# Side-chain replacements in a minibinder for gluconokinase

Our target was gluconokinase from Acetobacteraceae.

Target sequence: MSLNSSAFSPDHVLPAQPAAHGIAKRLIVVMGVCGSGKTTIAEGLHNELGWPWLDADTLHDTNNIAKMRDGIPLTDLDRKGWLERCHAWLKSCADKNTGGILACSALKRAYRNRLCEQDLNVQFVYLHADEGTLHTRLNARSGHFMPASQLPSQLDTLEPPQPDEPAWSLLTLHQPAEIIAEIMGLLKAKKN

Starting binder sequence: MSERERLEAEAERLEEILDRVEEIFDAKRKAGQLTEEVLRILLKAYEAAWAALRATYRKLGRTVVSGRYRQFYTRLLYEYWKARKQ

A model of the two together, with the target as the first chain:
Amino acid sequence: MSLNSSAFSPDHVLPAQPAAHGIAKRLIVVMGVCGSGKTTIAEGLHNELGWPWLDADTLHDTNNIAKMRDGIPLTDLDRKGWLERCHAWLKSCADKNTGGILACSALKRAYRNRLCEQDLNVQFVYLHADEGTLHTRLNARSGHFMPASQLPSQLDTLEPPQPDEPAWSLLTLHQPAEIIAEIMGLLKAKKN
Amino acid sequence: MSERERLEAEAERLEEILDRVEEIFDAKRKAGQLTEEVLRILLKAYEAAWAALRATYRKLGRTVVSGRYRQFYTRLLYEYWKARKQ
């Protein structure tokens, strides 16, 4: 049996491969506060893996959207229906065995536990950046000024993943492509 | 020394720094000395070394950083957060 039938040159390991060759379908939640790059990373992973992806912010009801627009922090009660819809989407991906990539702040351990209910095997990817970096990113974004008003409340809410959680904590000082490549490498390793 | 050999030596030095931070963390933890100030210093050192290591790996054509370092980083971030919250 030949072990050399695949493309294995380091210089040519760049393009997304159809059906994510050699990578088992998984549920990935890309988490972090506003400005951490969740959507950019989730979309990049979708482009590499071909798995469905969703921005969890699209699952907020009209009440939550109004509060966020007005700079009013969401409560745990406000998030309950939102988390139910996020979980239902992840469950649907698991049931269909498509893989799934959700960009979701997932700021508290209790929220992360909610997303894993019904024995969903979720891998969290925590995008960490210091507060100064987050402010710089949010202030530089054209047409997206509202997220900066959310940062103080999100930092107050944030509970970084504990060591016993299924989470990879990543430093986001580098370009999205480098972060995506690191995540792809972790997925190819089969096990942590 | 070739550029590749120089980069490989630099990666080794950076990995040694990461290992040393982990050793200091463990010693301070065992001594009950994981204060917010200690954790802040360790976190900054770890992040600087890890960022430099990632850049060095990129020049070597490598895109995967050891999972052990990432697992420790998760722990370090959590302990720093906990110390700040009391």

However plausible they seem, all the structures and binding effects here were computed rather than measured.

## 1. T74N

We began with T74N, in the binder's third helix, and the prediction was strongly unfavorable. T74 had hydrogen-bonded to the target's S169, including its backbone. With asparagine, the binder could not be placed reliably, so we had no new contacts to inspect. Both residues are polar, which suggested that threonine's compact, branched shape mattered too. The starting design remained the running best.

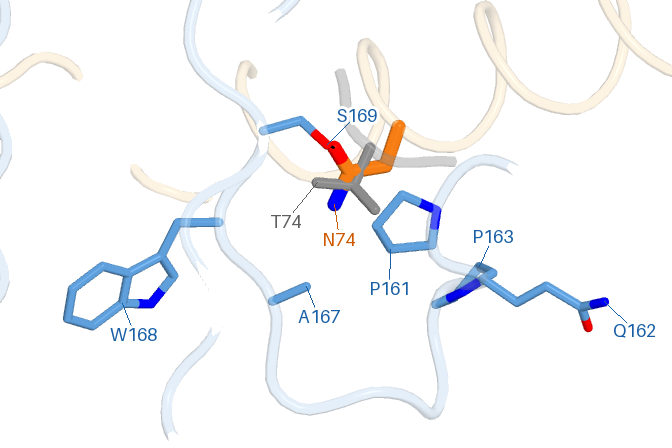
T74N near target residues P161, A167 and S169, with the old side chain in gray, the new one in orange and the target's residues in blue. These views use one predicted model apiece and draw its polar contacts as dashes; only those that persist from model to model count as bonds in the text.

## 2. R75F

Under R75F, one position along, predicted binding was severely impaired. R75 had rested against the target's P163, and the variant had no dependable binding arrangement. Perhaps a rigid ring could not lie along that loop as a flexible arginine had. We kept R75.

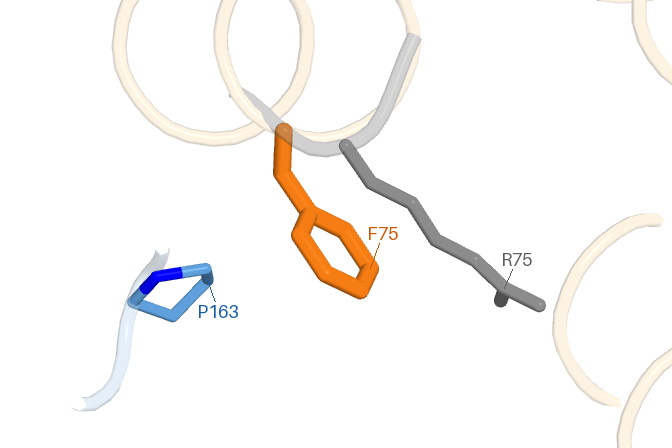
R75F beside the target's P163.

## 3. A51Y

Relative to the running best, A51Y in the second helix made the modelled interaction stronger. Alanine had only grazed the target's H174, whereas tyrosine settled against its L173. The larger ring plausibly reached a nonpolar surface that a methyl group could not, and this variant became the running best.

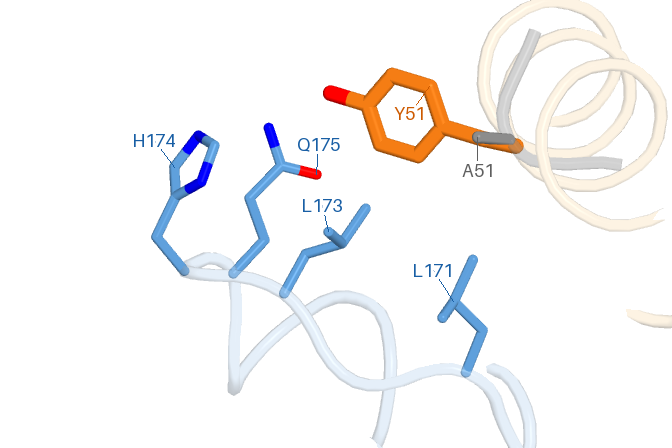
A51Y with target residues L171, L173, H174 and Q175.

## 4. W50N

Next came its neighbor, W50N, and this variant was predicted to bind about as strongly as the running best. W50 had just brushed the target's S169 and E182, and asparagine made no lasting contact. Apparently the big ring was contributing little at this stage. The replacement was not carried forward.

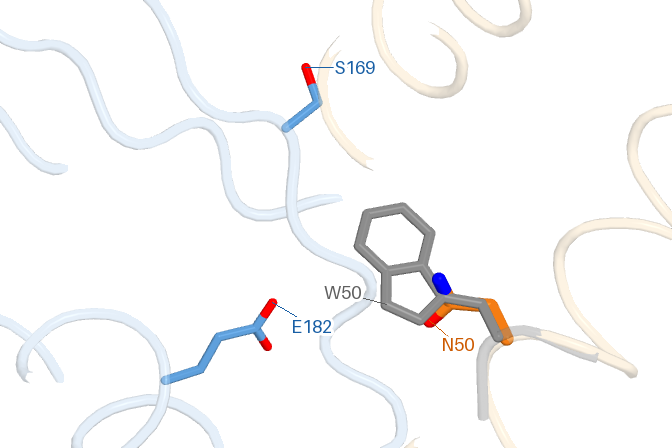
W50N with target residues S169 and E182.

## 5. Y78I

Back in the third helix, Y78I greatly weakened predicted affinity. Y78 had both lain against the target's Q162 and hydrogen-bonded to it, and the variant gave no trustworthy complex. Isoleucine offers neither a flat ring nor a hydroxyl, so either loss could have been responsible. Y78 stayed.

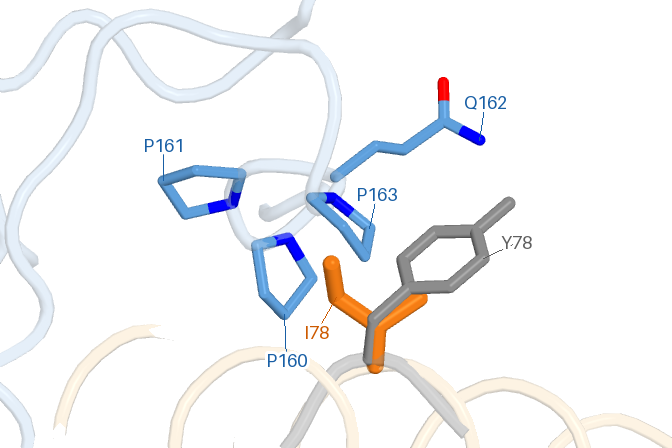
Y78I, overlaid on the earlier design's pose, with target residues P160 through P163.

## 6. R70L and L77F

Had we adopted R70L and L77F, both in the third helix, we would have had a far poorer predicted binder than the running best. R70 had leaned on the target's W168, L170 and L186 and formed a salt bridge with its E182, while L77 had nestled against the target's Y126 and H128. The variant's placement was uncertain. One replacement removed a charge and the other added bulk, and we could not divide the blame. Neither was kept.

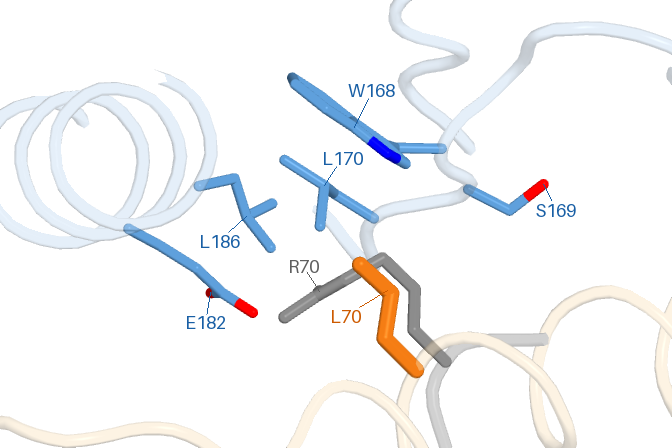
R70L among target residues W168, L170, E182 and L186.

## 7. T74D

For T74D, the computed verdict was strongly unfavorable. Threonine had hydrogen-bonded to the target's S169, and with aspartate no clear binding position emerged. A carboxylate cannot donate a hydrogen bond as a hydroxyl can, and burying its charge against the target's strand would probably be costly. T74 remained.

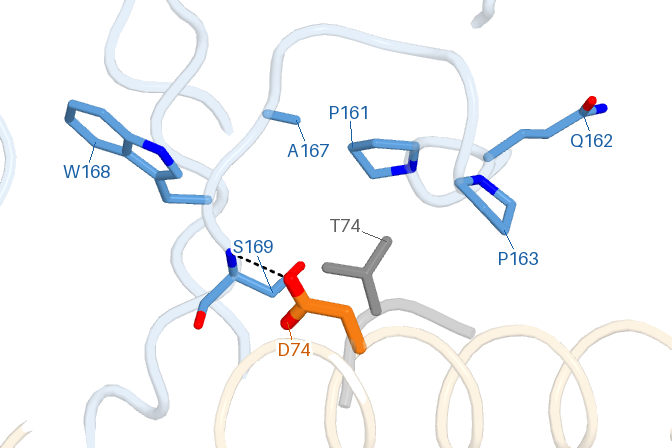
T74D with target residues P161 through P163 and A167 through S169.

## 8. G67E

With G67E, early in the third helix, predicted binding improved. Neither residue made steady contact with the target in this comparison, so the contacts did not explain the gain. Glutamate generally suits a helix better than glycine does, and it may have steadied the binder itself. E67 joined Y51 in the running best.

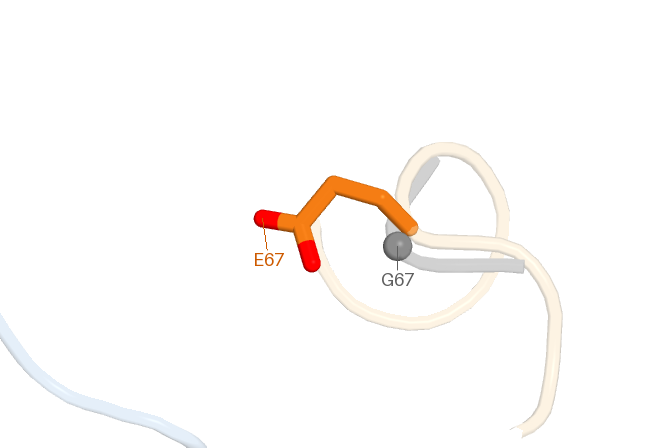
G67E, with no target residue near enough to be drawn.

## 9. T74I and K85M

Compared with the running best, T74I and K85M together made the predicted interaction much weaker. T74 had hydrogen-bonded to the target's S169, and K85, at the end of the same helix, to the backbone of the target's D156. The variant could not be positioned with confidence. Both replacements removed hydrogen-bonding groups, a plausible cause, though neither was tested alone. We set both aside.

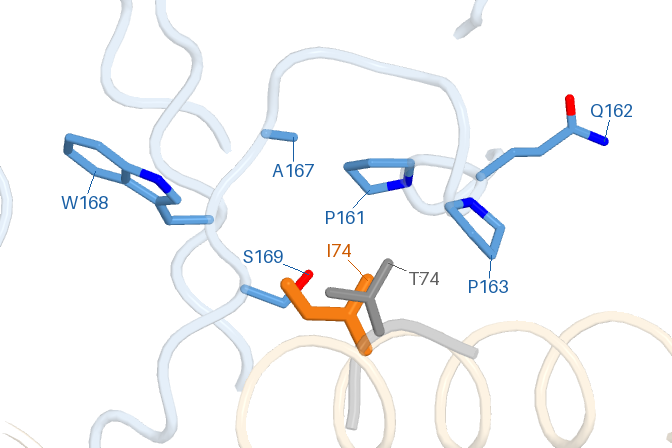
T74I, overlaid on the earlier design's pose, near target residues P161, A167 and S169.

## 10. W50Y

When we assessed W50Y, in the second helix, the variant was expected to bind less strongly than the running best. Tryptophan and tyrosine each only skimmed the target's E182, so the contacts left this unexplained. Nor was lost bulk a satisfying answer, since the smaller asparagine had been tolerated earlier. We retained W50.

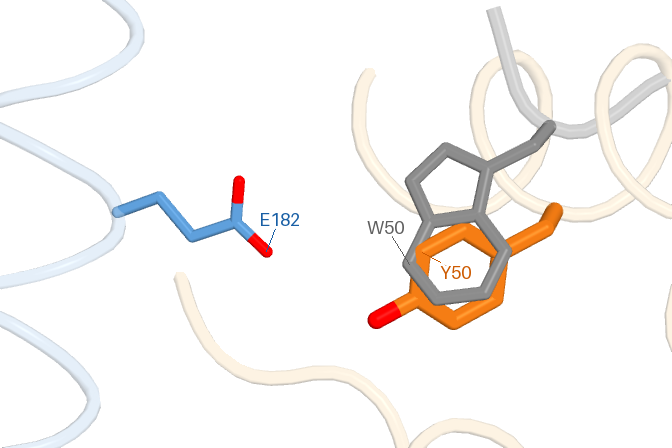
W50Y beside the target's E182.

## 11. L77F and R84E

The third-helix pair L77F and R84E sharply lowered computed affinity. L77 had sat against the target's Y126 and H128, R84 had had no regular partner on the target, and the variant found no convincing fit. Suspicion fell on L77F, which had now appeared in two poor variants, although the charge reversal at position 84 could also have hurt. The running best stood.

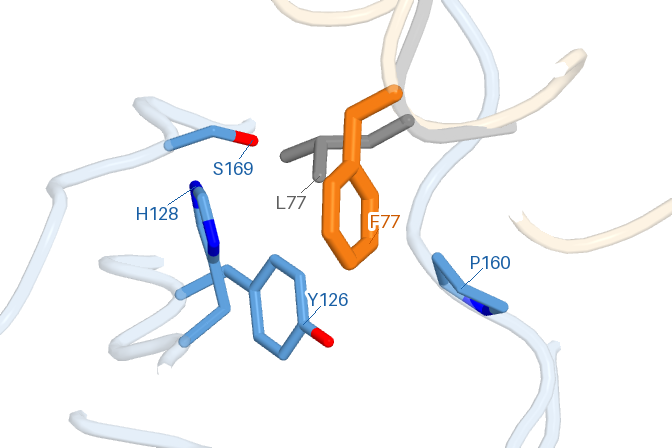
L77F with target residues Y126, H128, P160 and S169.

## 12. L77Y

Taking L77Y alone would have left us far behind the running best in predicted binding. Where leucine had fitted against the target's Y126 and H128, tyrosine yielded no reliable complex. This time the position was isolated, and we could infer that the site suited a smaller aliphatic side chain better than an aromatic ring. That agreed with both phenylalanine variants, and L77 stayed.

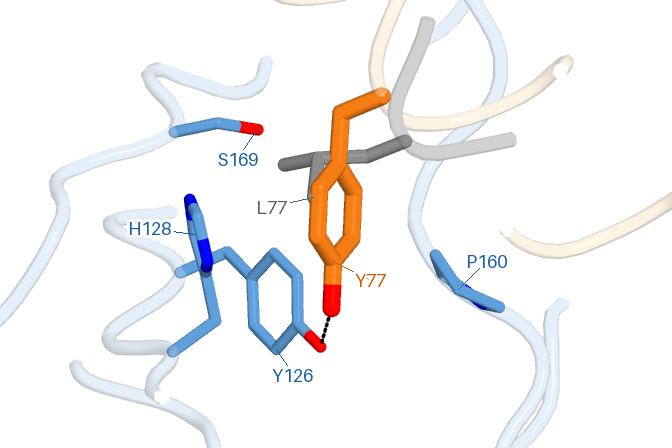
L77Y with target residues Y126, H128, P160 and S169.

## 13. Y51A and T74N

For Y51A combined with T74N, the prediction was strongly unfavorable. In the second helix, Y51 had touched the target's L173 and H174, and alanine kept only H174. In the third, N74 lay against the target's S169 and still hydrogen-bonded to it. Nearby, however, binder R75 lost its contact with target P163, and binder Y78 lost its hydrogen bond to target Q162.

Since T74N had been very damaging alone, one reading was that asparagine could keep a bond to S169 only by unsettling its neighbors. Y51A may have added to the loss, and neither replacement was kept.

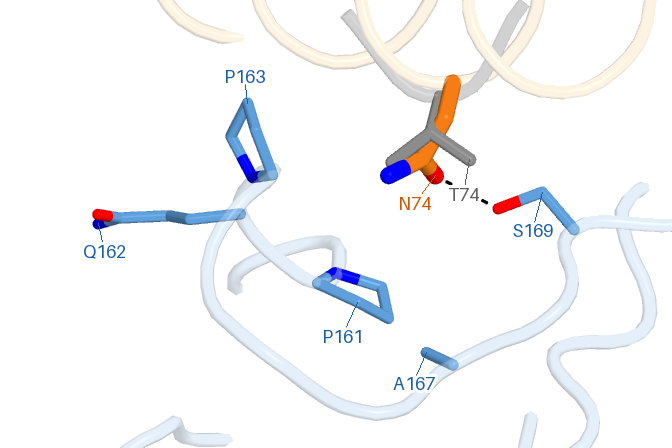
T74N with target residues P161, Q162, P163, A167 and S169.

## 14. W81R

Modelled binding under W81R, late in the third helix, was badly impaired. W81 had covered the target's E159 and P160 and hydrogen-bonded to the backbone of its L158. With arginine, the binder's position was unresolved. Arginine can donate hydrogen bonds too, so the missing ingredient was probably the broad ring that held tryptophan's donor in place. We kept W81.

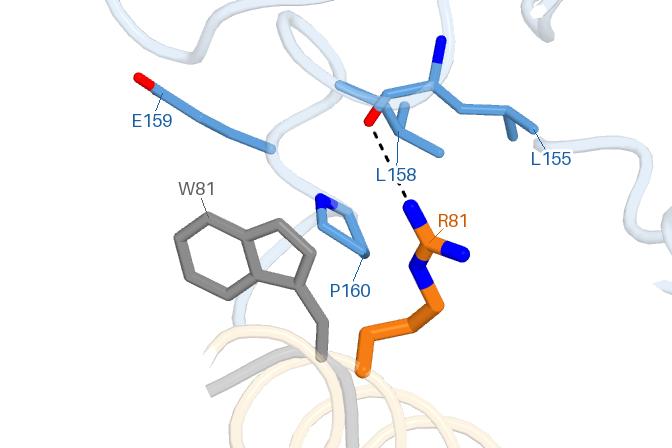
W81R with target residues L155, L158, E159 and P160.

## 15. R70A

Relative to the running best, R70A in the third helix made the predicted interaction far stronger. Arginine had lain against the target's W168 and L186. Alanine kept the W168 contact, and its backbone now hydrogen-bonded to the backbone of the target's S169.

The changes spread further. Binder residues W50, T63 and V65 gained contacts with the target's L170, E182 and G185, respectively, while binder V64 left G185 and binder K85 lost its bond to the backbone of target D156. A small side chain seemingly let the binder settle closer to the strand. Leucine might have been too large for that, but it had been tried only alongside L77F. A70 entered the running best.

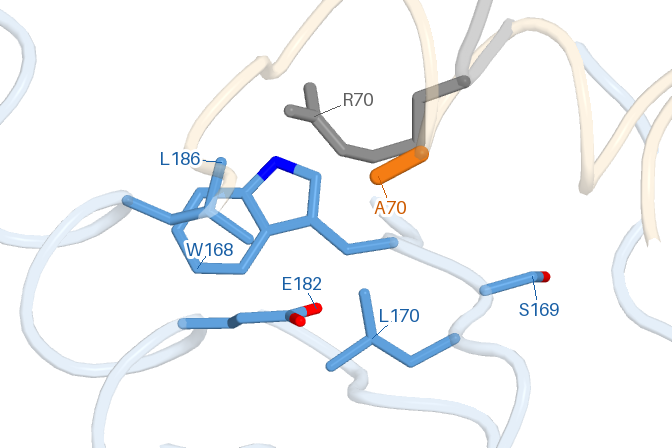
R70A among target residues W168, S169, L170, E182 and L186.

## 16. Y51A and Q71R

The variant carrying Y51A and Q71R was predicted to bind more strongly than the running best. In the second helix, Y51 had rested on the target's L173 and H174, whereas alanine made only glancing contact with its L171 and L173. In the third, Q71 had scarcely reached the target's A167 and W168, but arginine hydrogen-bonded to the target's backbone at P163, E165 and A167.

Arginine's long reach and multiple donors suit a loop with exposed carbonyls. That made Q71R the likelier source of the gain, although no variant isolated it. Both replacements were carried forward.

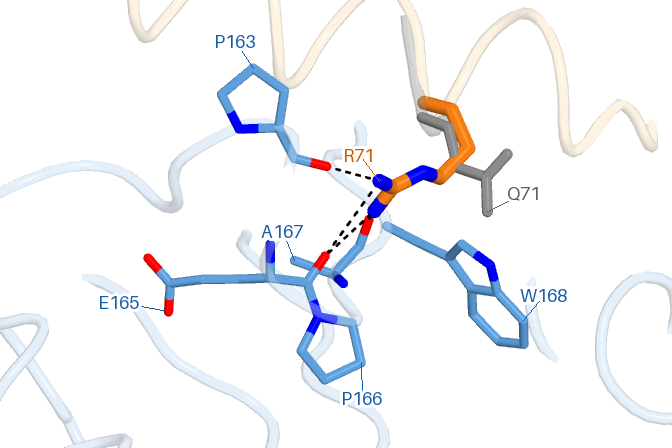
Q71R with target residues P163, E165, P166, A167 and W168.

## What this target wants from a binder

That last variant was the best overall, with far better predicted binding than the start. It carried G67E, R70A and Q71R, while position 51 had returned to alanine.

Final binder sequence: MSERERLEAEAERLEEILDRVEEIFDAKRKAGQLTEEVLRILLKAYEAAWAALRATYRKLGRTVVSERYARFYTRLLYEYWKARKQ

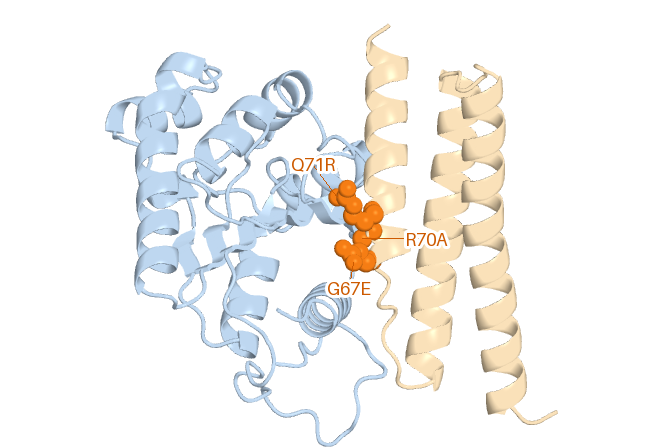
The whole final complex, with the target in pale blue, the binder in pale orange and the side chains that differ from the start as orange spheres.

So what did the predictions favor? Above all, they favored a third helix lying close to the target's A167 to L171 strand and the loop before it. On the binder, that meant a small alanine at 70, threonine at 74 to hydrogen-bond with the strand, and leucine at 77 against the target's Y126 and H128. Along the loop, they favored binder R75, the rings of Y78 and W81, and probably an arginine at 71 to reach the target's backbone.

Around that core, the final model placed binder Y73 along the strand, and binder R54 and R58 in salt bridges with the target's E182 and E178. By then binder E67 also had partners, a hydrogen bond to target W168 and a salt bridge with target K190. Binder positions 50 and 51 seemed less decisive.

The predictions argued against arginine at 70 or 81, asparagine or aspartate at 74, phenylalanine at 75, an aromatic ring at 77, isoleucine at 78 and, less sharply, tyrosine at 50. They favored compact side chains where the helix came closest to the target's strands, and long or aromatic ones where it reached toward the loop.